A phenylalanine on a loop, beside a strand bearing only small side chains, gave this site its character. The target was a DUF6968 domain-containing protein from Pseudonocardiaceae, possibly a single domain of it, and the binder was a nanobody. All structures and binding outcomes described here came from computation, and none was measured.

Target sequence: MDEHFPTEVVASRKLVGPNGPITVSIGRPRPFDETDPEGDHHCPVRIEGLEEDPVDLSVAGVDSLQALILALGAIGDRVGSARQDLSFLGRPELGLLASQRVSPESTVLSVRMSTA

Starting nanobody: QVQLVESGGGLVQPGGSLRLSCAASRSLSDFLVLGWYRQAPGKERESVASHYNMGVTYYADSVKGRFTISRDNAKNTVYLQMNSLKPEDTAVYYCTTIDRRTLKRSWGQGTQVTVSS

Predicted starting complex, target first:
């Protein structure tokens, strides 16, 4: 029993896939050392319904914000790599982040969202 | 648990270079964080460099541009390349990891780096 999704979900999204509903969930970032709240953090992610078993993973960062942002990117990368025909609210735009390294020192995170 | 064994420390003149190695007893993919800390006499242990599981690196301001963290997955080894060394870099350097499943931090025994003319 390795990774367990934490009980505190910060945000989630439900998607519709060819094999049923998919739920992506992101948990509260937490410091690795609880006595050092300004230290590096981890951010848990769970994706249900995308694969046979739930996907549980954690993403590390230098602080809570970086861990959170990278976790959102990891969700988008994992969902996109599955190459399934997915929709959100009836549209193909899932509203998930995509990451792209644009130089050795920088990465762009982008999202396309339906505003209509 | 993981065992971490540092090597590569020593005495070097200011402006010199050293490469520290940290051999881990398990696959580096088991860890969310691979990092280096240091502790100088009379000071608290401080983070020097970290490599996070999504490929992002962190460097303390005092070492940016001079130190580089890297890894060799085939050898389960983490490196710290230290260039342009200064007397204030004198410290015991510790390899550290955080297990991705247990979230437990582990430490090596440390290797002494002394920068002196």

Numbering runs sequentially along each chain, without an antibody scheme. The binder's CDR1 and CDR3 loops met the phenylalanine, target Phe32. Its CDR2 lay along the target strand from Ser58 to Gly61 and reached helical Leu70 and Ala74. Each mutant was built on and compared with the best design so far, called the template.

## Mutant 1: leucine, aspartate, tyrosine

G55L and Y58D altered CDR2, where Gly55 grazed target Arg101 and Tyr58 packed on target Val62. R101Y replaced a CDR3 arginine that brushed target Asp2 and Glu3. The mutant scored far below the template, with no reliable pose. Putting a charge against Val62 may have been costly, as may filling the space beside the glycine.

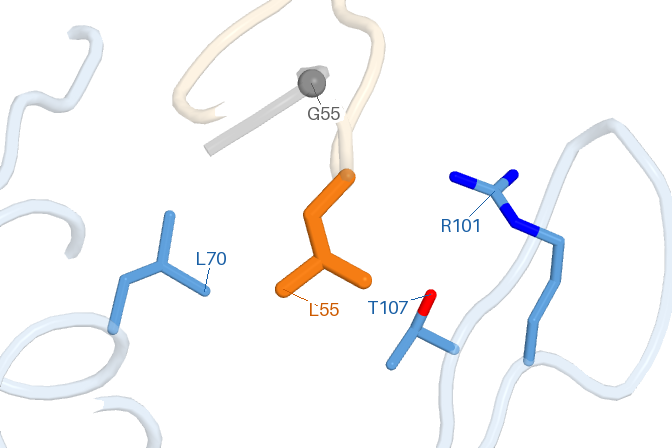
G55L near target Leu70, Arg101 and Thr107, with the old side chain gray, the new one orange and target residues blue. Only one of the repeated predictions is pictured each time, with dashes for its possible hydrogen bonds; the text goes by what most predictions agree on, which may be fewer bonds.

## Mutant 2: glutamine and lysine

N53Q lengthened a CDR2 asparagine hydrogen-bonded to the backbone of target Ser58 and Ala60, while L103K replaced a CDR3 leucine resting on target His42. This pair scored above the template and took its place.

Lys103 packed on both His42 and Phe32, plausibly because lysine's long hydrocarbon stem can lie against rings. Gln53 lost the backbone bonds and only skimmed target Val59 and Leu70. Binder Met54 left Val59 for Gly73 and gained a backbone hydrogen bond to target Thr107. The lysine seemed the likelier benefit, though it was not tested alone.

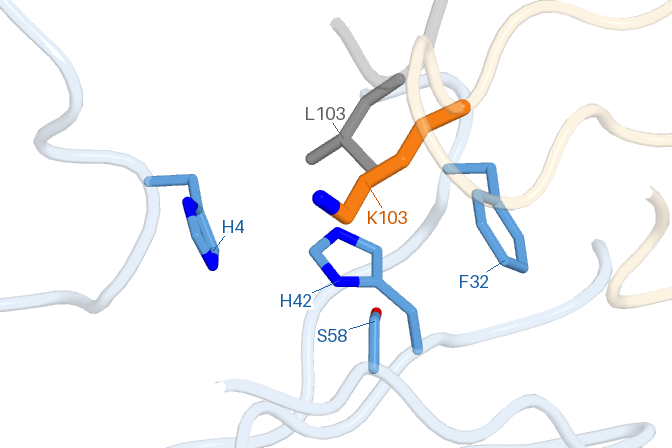
L103K with target His4, Phe32, His42 and Ser58.

## Mutant 3: three smaller side chains

Y52Q removed a CDR2 ring that covered target Asp40, Ala60, Gly61 and Val62 and hydrogen-bonded to Asp40. Q53V replaced the loosely held glutamine, and K103G deleted the side chain on Phe32 and His42. Together they scored far below the template. No dependable complex emerged, perhaps because packing was stripped from two loops at once.

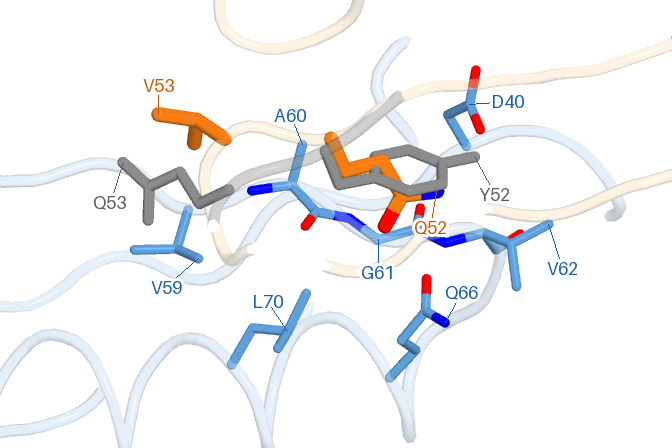
Y52Q and Q53V, laid onto the template's pose, near target Asp40, Val59 to Val62, and Leu70.

## Mutant 4: serine and asparagine

V56S and I98N made greasy positions polar: Val56 in CDR2 had packed on target Leu70, and Ile98 in CDR3 on Phe32. The result scored far below the template, and its placement was uncertain. With Gln53 holding the strand so lightly, the binder may have depended on those hydrophobic contacts.

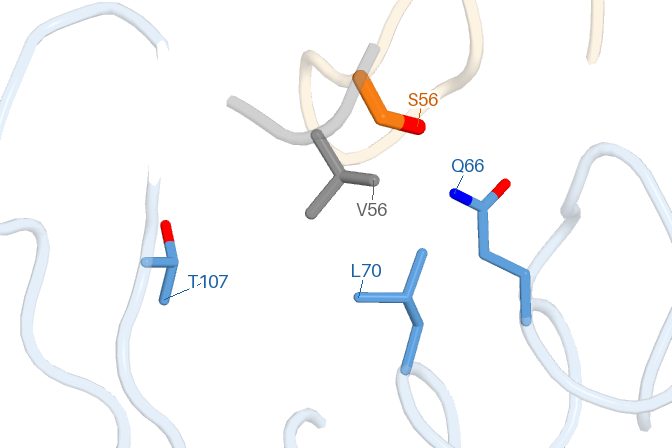
V56S beside target Gln66, Leu70 and Thr107.

## Mutant 5: neighbours in CDR1

L32M changed the leucine packed on target Phe32 and Ser58, and V33A trimmed a valine lightly touching Phe32, Asp40 and Ala60. This mutant scored far below the template.

Met32 kept the leucine's partners and added Ala60, while Ala33 only grazed Ala60. Elsewhere, binder Tyr52 lost its hold on Asp40, and Lys103 slipped from Phe32 toward target Ser58. The CDR1 pair therefore seemed to help position the other loops.

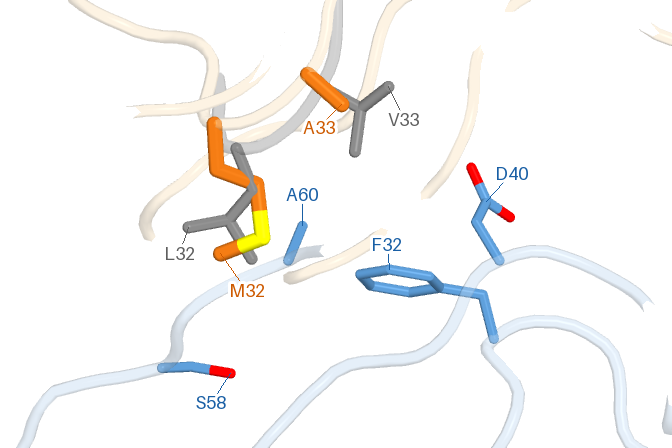
L32M and V33A with target Phe32, Asp40, Ser58 and Ala60.

## Mutant 6: along CDR2

M54I put a branched residue where methionine lay on target Leu70, Gly73 and Ala74. It came with V56S, also at Leu70, and Y58W, at Val62. The combination scored far below the template and could not be placed with confidence. Reshaping so much of CDR2 may have spoiled its fit to the helix.

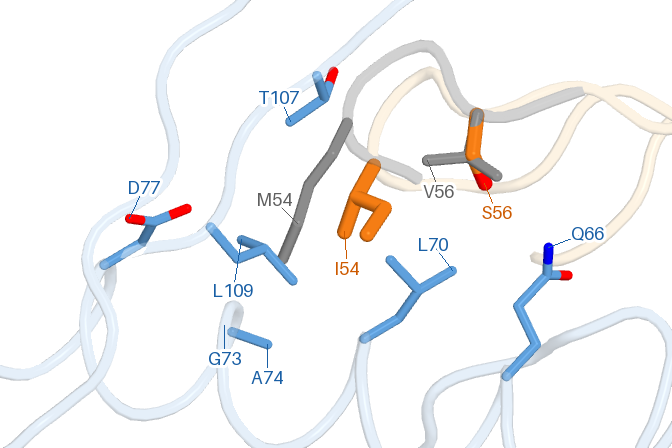
M54I and V56S, laid onto the template's pose, near target Gln66, Leu70, Gly73 and Ala74.

## Mutant 7: two isomers and a glutamate

L32I and I98L exchanged isomers against target Phe32, and Y52E replaced the tyrosine bonded to Asp40. Their score fell far below the template's, with no trustworthy pose. Glutamate would be expected to repel Asp40, although the altered branching around Phe32 could also have mattered.

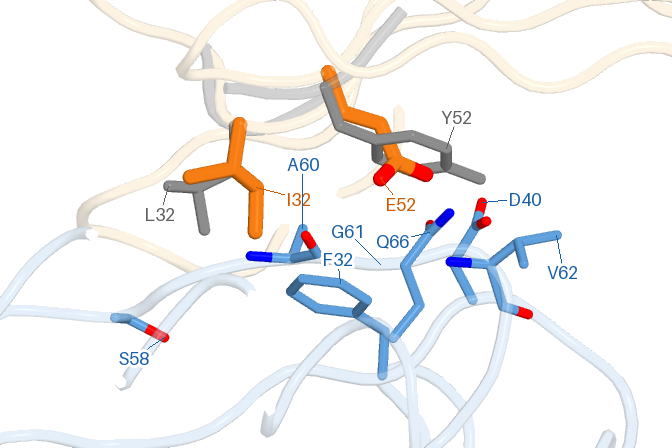
Y52E and L32I, laid onto the template's pose, near target Phe32, Asp40 and Ala60 to Val62.

## Mutant 8: a ring and a charge reversal

M54Y set an aromatic ring where methionine met the target helix, and R101E reversed a CDR3 charge that had no steady partner. The mutant scored below the template.

Tyr54 packed on target Leu70, Gly73, Ser99 and Thr107, and hydrogen-bonded to Asp77 and the backbone of Gly73 and Ala74. Glu101 found no lasting contact, and binder Lys103 lost His42. That loss may have counted, but the contacts did not clearly explain the decline.

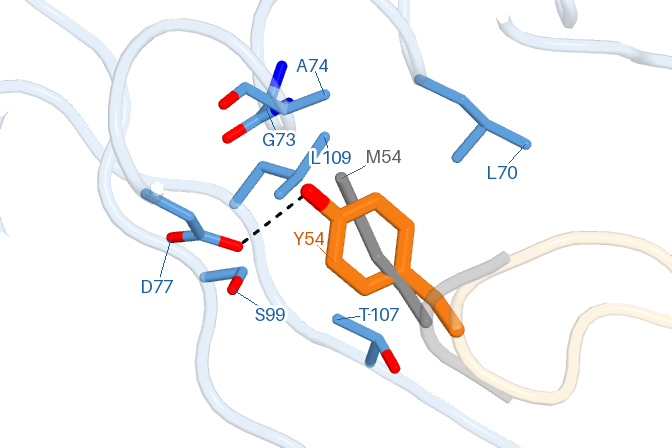
M54Y among target Leu70, Gly73, Ala74, Asp77, Ser99 and Thr107.

## Mutant 9: polar residues in CDR2 and CDR3

Q53N shortened the glutamine skimming target Val59 and Leu70, while V56S and I98N again replaced the residues on Leu70 and Phe32. Scoring above the template, this mutant became the new one.

Asn53 recovered its hydrogen bonds to the backbone of target Ser58 and Ala60. Ser56 bonded to target Gln66, and Asn98 still packed on Phe32. Binder Met54 returned to Val59, leaving Gly73 and Thr107, and binder Arg105 lost its salt bridge to Asp40.

Only position 53 distinguished this design from mutant 4, so asparagine made the difference in that background. Its shorter reach probably fixed CDR2 against the strand, allowing the polar substitutions to settle.

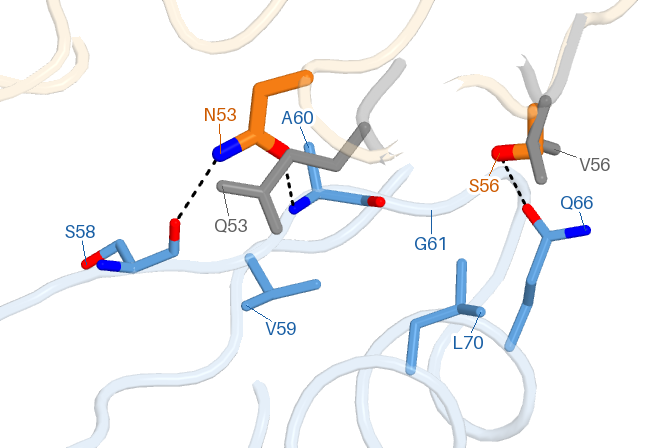
Q53N and V56S, with the old binder laid onto the new pose, near target Ser58 to Gly61, Gln66 and Leu70.

## Mutant 10: histidine, glutamate, lysine

L32H altered the leucine on target Phe32 and Ser58, N53E the asparagine bonded to the strand, and R105K a CDR3 arginine now only brushing Asp40. The trio scored far below the template, without a convincing pose. Glutamate's side chain normally cannot donate a hydrogen bond, so it was unlikely to reproduce asparagine's grip.

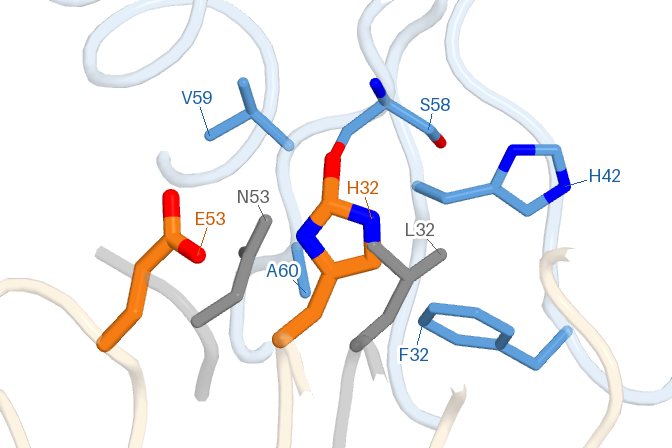
L32H and N53E with target Phe32, His42 and Ser58 to Ala60.

## Mutant 11: two leucines

Y58L replaced the ring on target Val62, and R105L the arginine near Asp40. Far below the template was where this pair scored, and no pose was secure. Leucine may have been too short to cover Val62, or a poor neighbour for the aspartate.

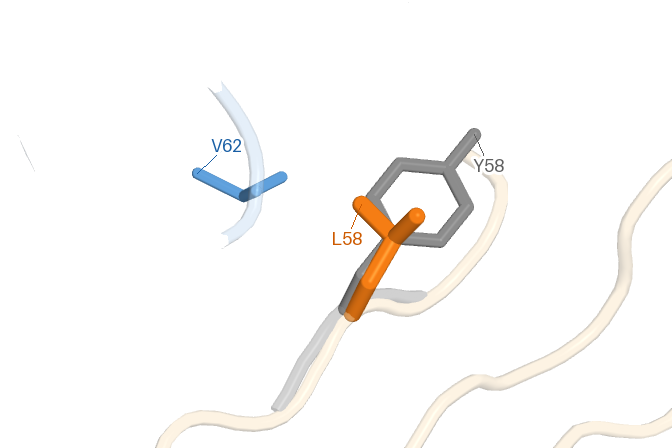
Y58L, laid onto the template's pose, beside target Val62.

## Mutant 12: phenylalanine and lysine

Y52F removed the hydroxyl from the tyrosine bonded to target Asp40, and G55K added a long side chain where glycine grazed target Arg101. The mutant scored far below the template, its position unresolved. Either the missing hydrogen bond or repulsion between lysine and arginine could have been responsible.

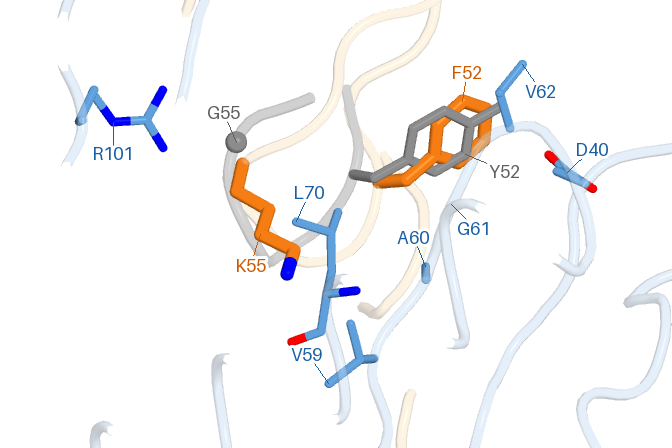
Y52F and G55K, laid onto the template's pose, near target Asp40, Val59 to Val62, and Arg101.

## Mutant 13: methionine and threonine

L32M revisited the leucine on target Phe32 and Ser58, this time with R105T beside Asp40. These edits scored far below the template and gave no credible pose. As in mutant 5, flexible methionine may have supported the Phe32 patch less well, though shortening Arg105 was another possible cause.

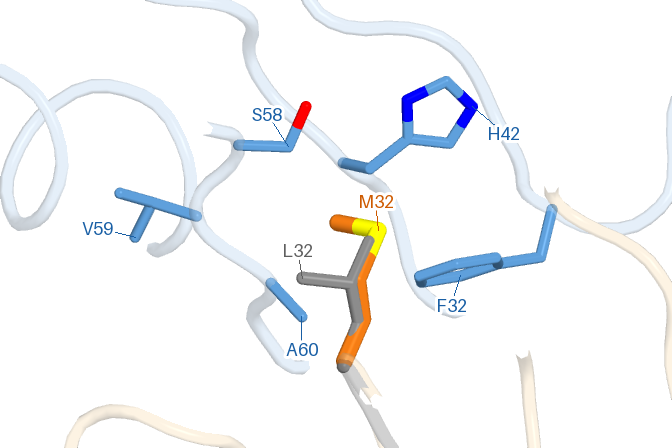
L32M, laid onto the template's pose, near target Phe32, His42 and Ser58 to Ala60.

## Mutant 14: aspartate, tyrosine, threonine

Y52D and N53Y changed both CDR2 residues lying on the target strand, and N98T changed the asparagine on Phe32. The score came out far below the template's, with no firm placement. Aspartate would have brought a like charge near target Asp40, while tyrosine probably could not fit asparagine's bonding geometry.

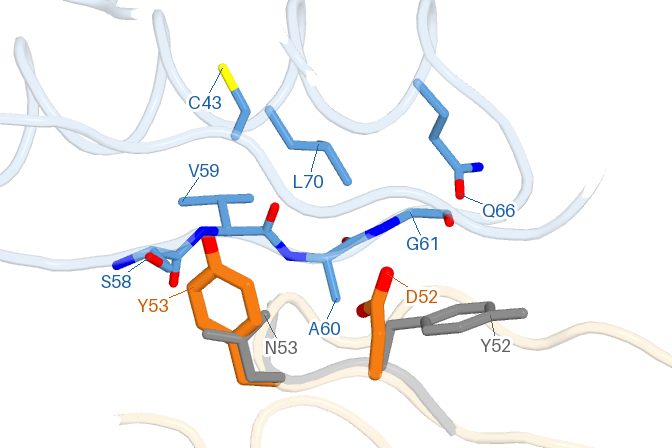
Y52D and N53Y, laid onto the template's pose, near target Cys43, Ser58 to Gly61, Gln66 and Leu70.

## Mutant 15: isoleucine and phenylalanine

Y52I replaced the ring spanning target Asp40 and Ala60 to Val62, and N98F enlarged the residue on Phe32. This design scored far below the template, and its binding mode was unclear. Isoleucine offered neither a flat face nor a hydroxyl, and the new ring may have crowded Phe32.

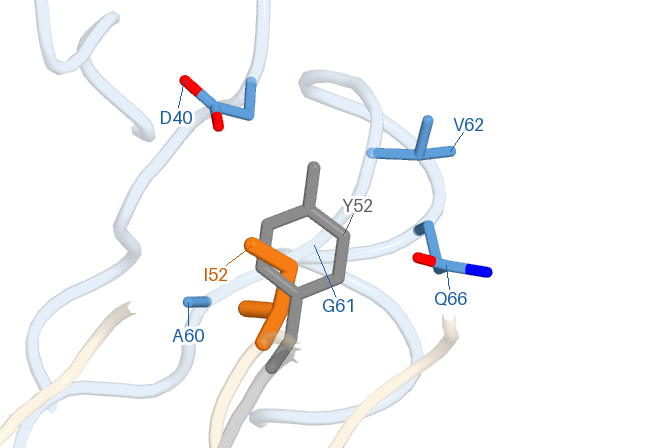
Y52I, laid onto the template's pose, near target Asp40, Ala60 to Val62, and Gln66.

## Mutant 16: isoleucine and leucine

V33I enlarged the valine packed on target Phe32, and Y52L substituted for the tyrosine over Asp40 and the strand. The pair scored far below the template, again lacking a reliable pose. Hydrophobicity alone seemed insufficient at position 52, although crowding at position 33 could not be excluded.

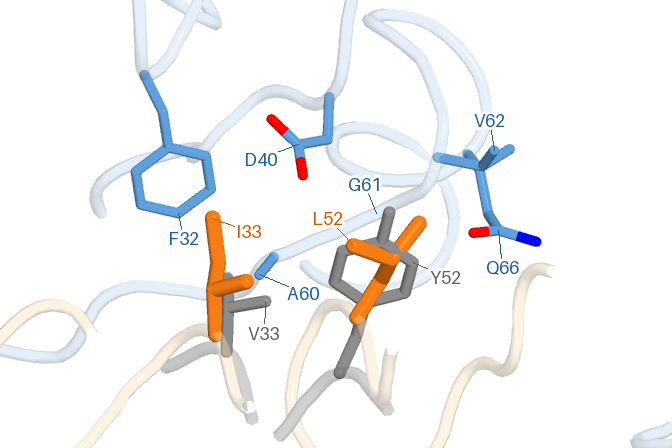
Y52L and V33I, laid onto the template's pose, near target Phe32, Asp40 and Ala60 to Val62.

## Mutant 17: histidine and valine

N53H replaced the asparagine bonded to the target backbone, and S56V the serine bonded to Gln66. The mutant scored below the template.

His53 packed on target Val59 and Val56 on Leu70, while binder Met54 moved from Val59 to Gly73, Ser99 and Leu109. The added packing apparently did not repay the lost hydrogen bonds.

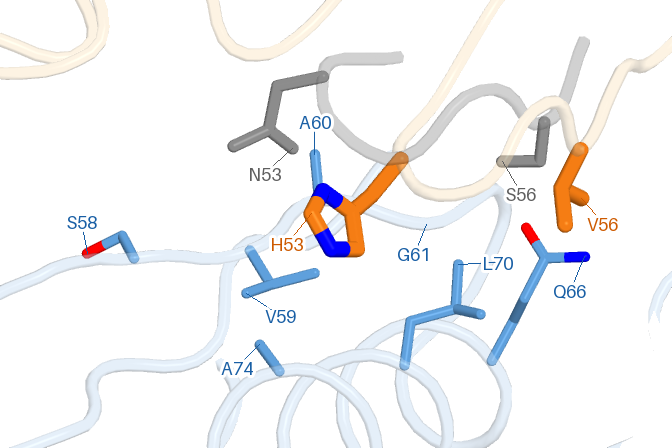
N53H and S56V with target Ser58 to Gly61, Gln66, Leu70 and Ala74.

## Mutant 18: threonine and tyrosine

Y52T shortened the residue reaching target Asp40, and N98Y placed a ring where asparagine met Phe32. They scored far below the template and yielded no dependable complex. Threonine kept a hydroxyl but probably could not reach Asp40 or cover the strand.

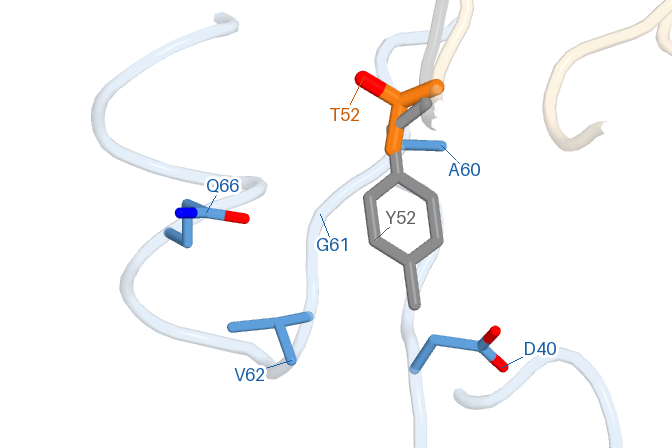
Y52T, laid onto the template's pose, near target Asp40, Ala60 to Val62, and Gln66.

## What the target favored

Mutant 9 was the best design, differing from the start by V56S, I98N and L103K. It scored far above the starting nanobody and had a confidently predicted interface.

Final nanobody: QVQLVESGGGLVQPGGSLRLSCAASRSLSDFLVLGWYRQAPGKERESVASHYNMGSTYYADSVKGRFTISRDNAKNTVYLQMNSLKPEDTAVYYCTTNDRRTKKRSWGQGTQVTVSS

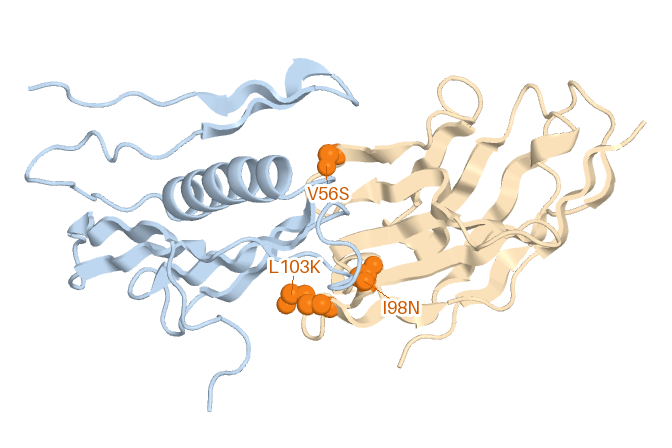
The whole final complex, with the target pale blue, the binder pale orange and side chains that differ from the start as orange spheres.

The predictions favored close packing around target Phe32, supplied by binder Leu32, Val33, Asn98 and Lys103, with the lysine also reaching His42. Along the target strand, they favored tyrosine at binder position 52, to cover Ala60 to Val62 and bond to Asp40, and asparagine at 53, to bond to the exposed backbone. Alongside that asparagine, a small hydroxyl at 56 suited target Gln66. Flexible Met54 lay on target Val59, with a backbone hydrogen bond to target Arg101, and binder Tyr58 covered Val62.

Every mutant that replaced binder Leu32, Tyr52 or Tyr58 scored far below its template, although each carried other edits too. With that caveat, the predictions argued against losing those side chains, placing acids at 52 or 53, enlarging Gly55, setting rings at 98, or trading the hydrogen bonds of CDR2 for extra bulk.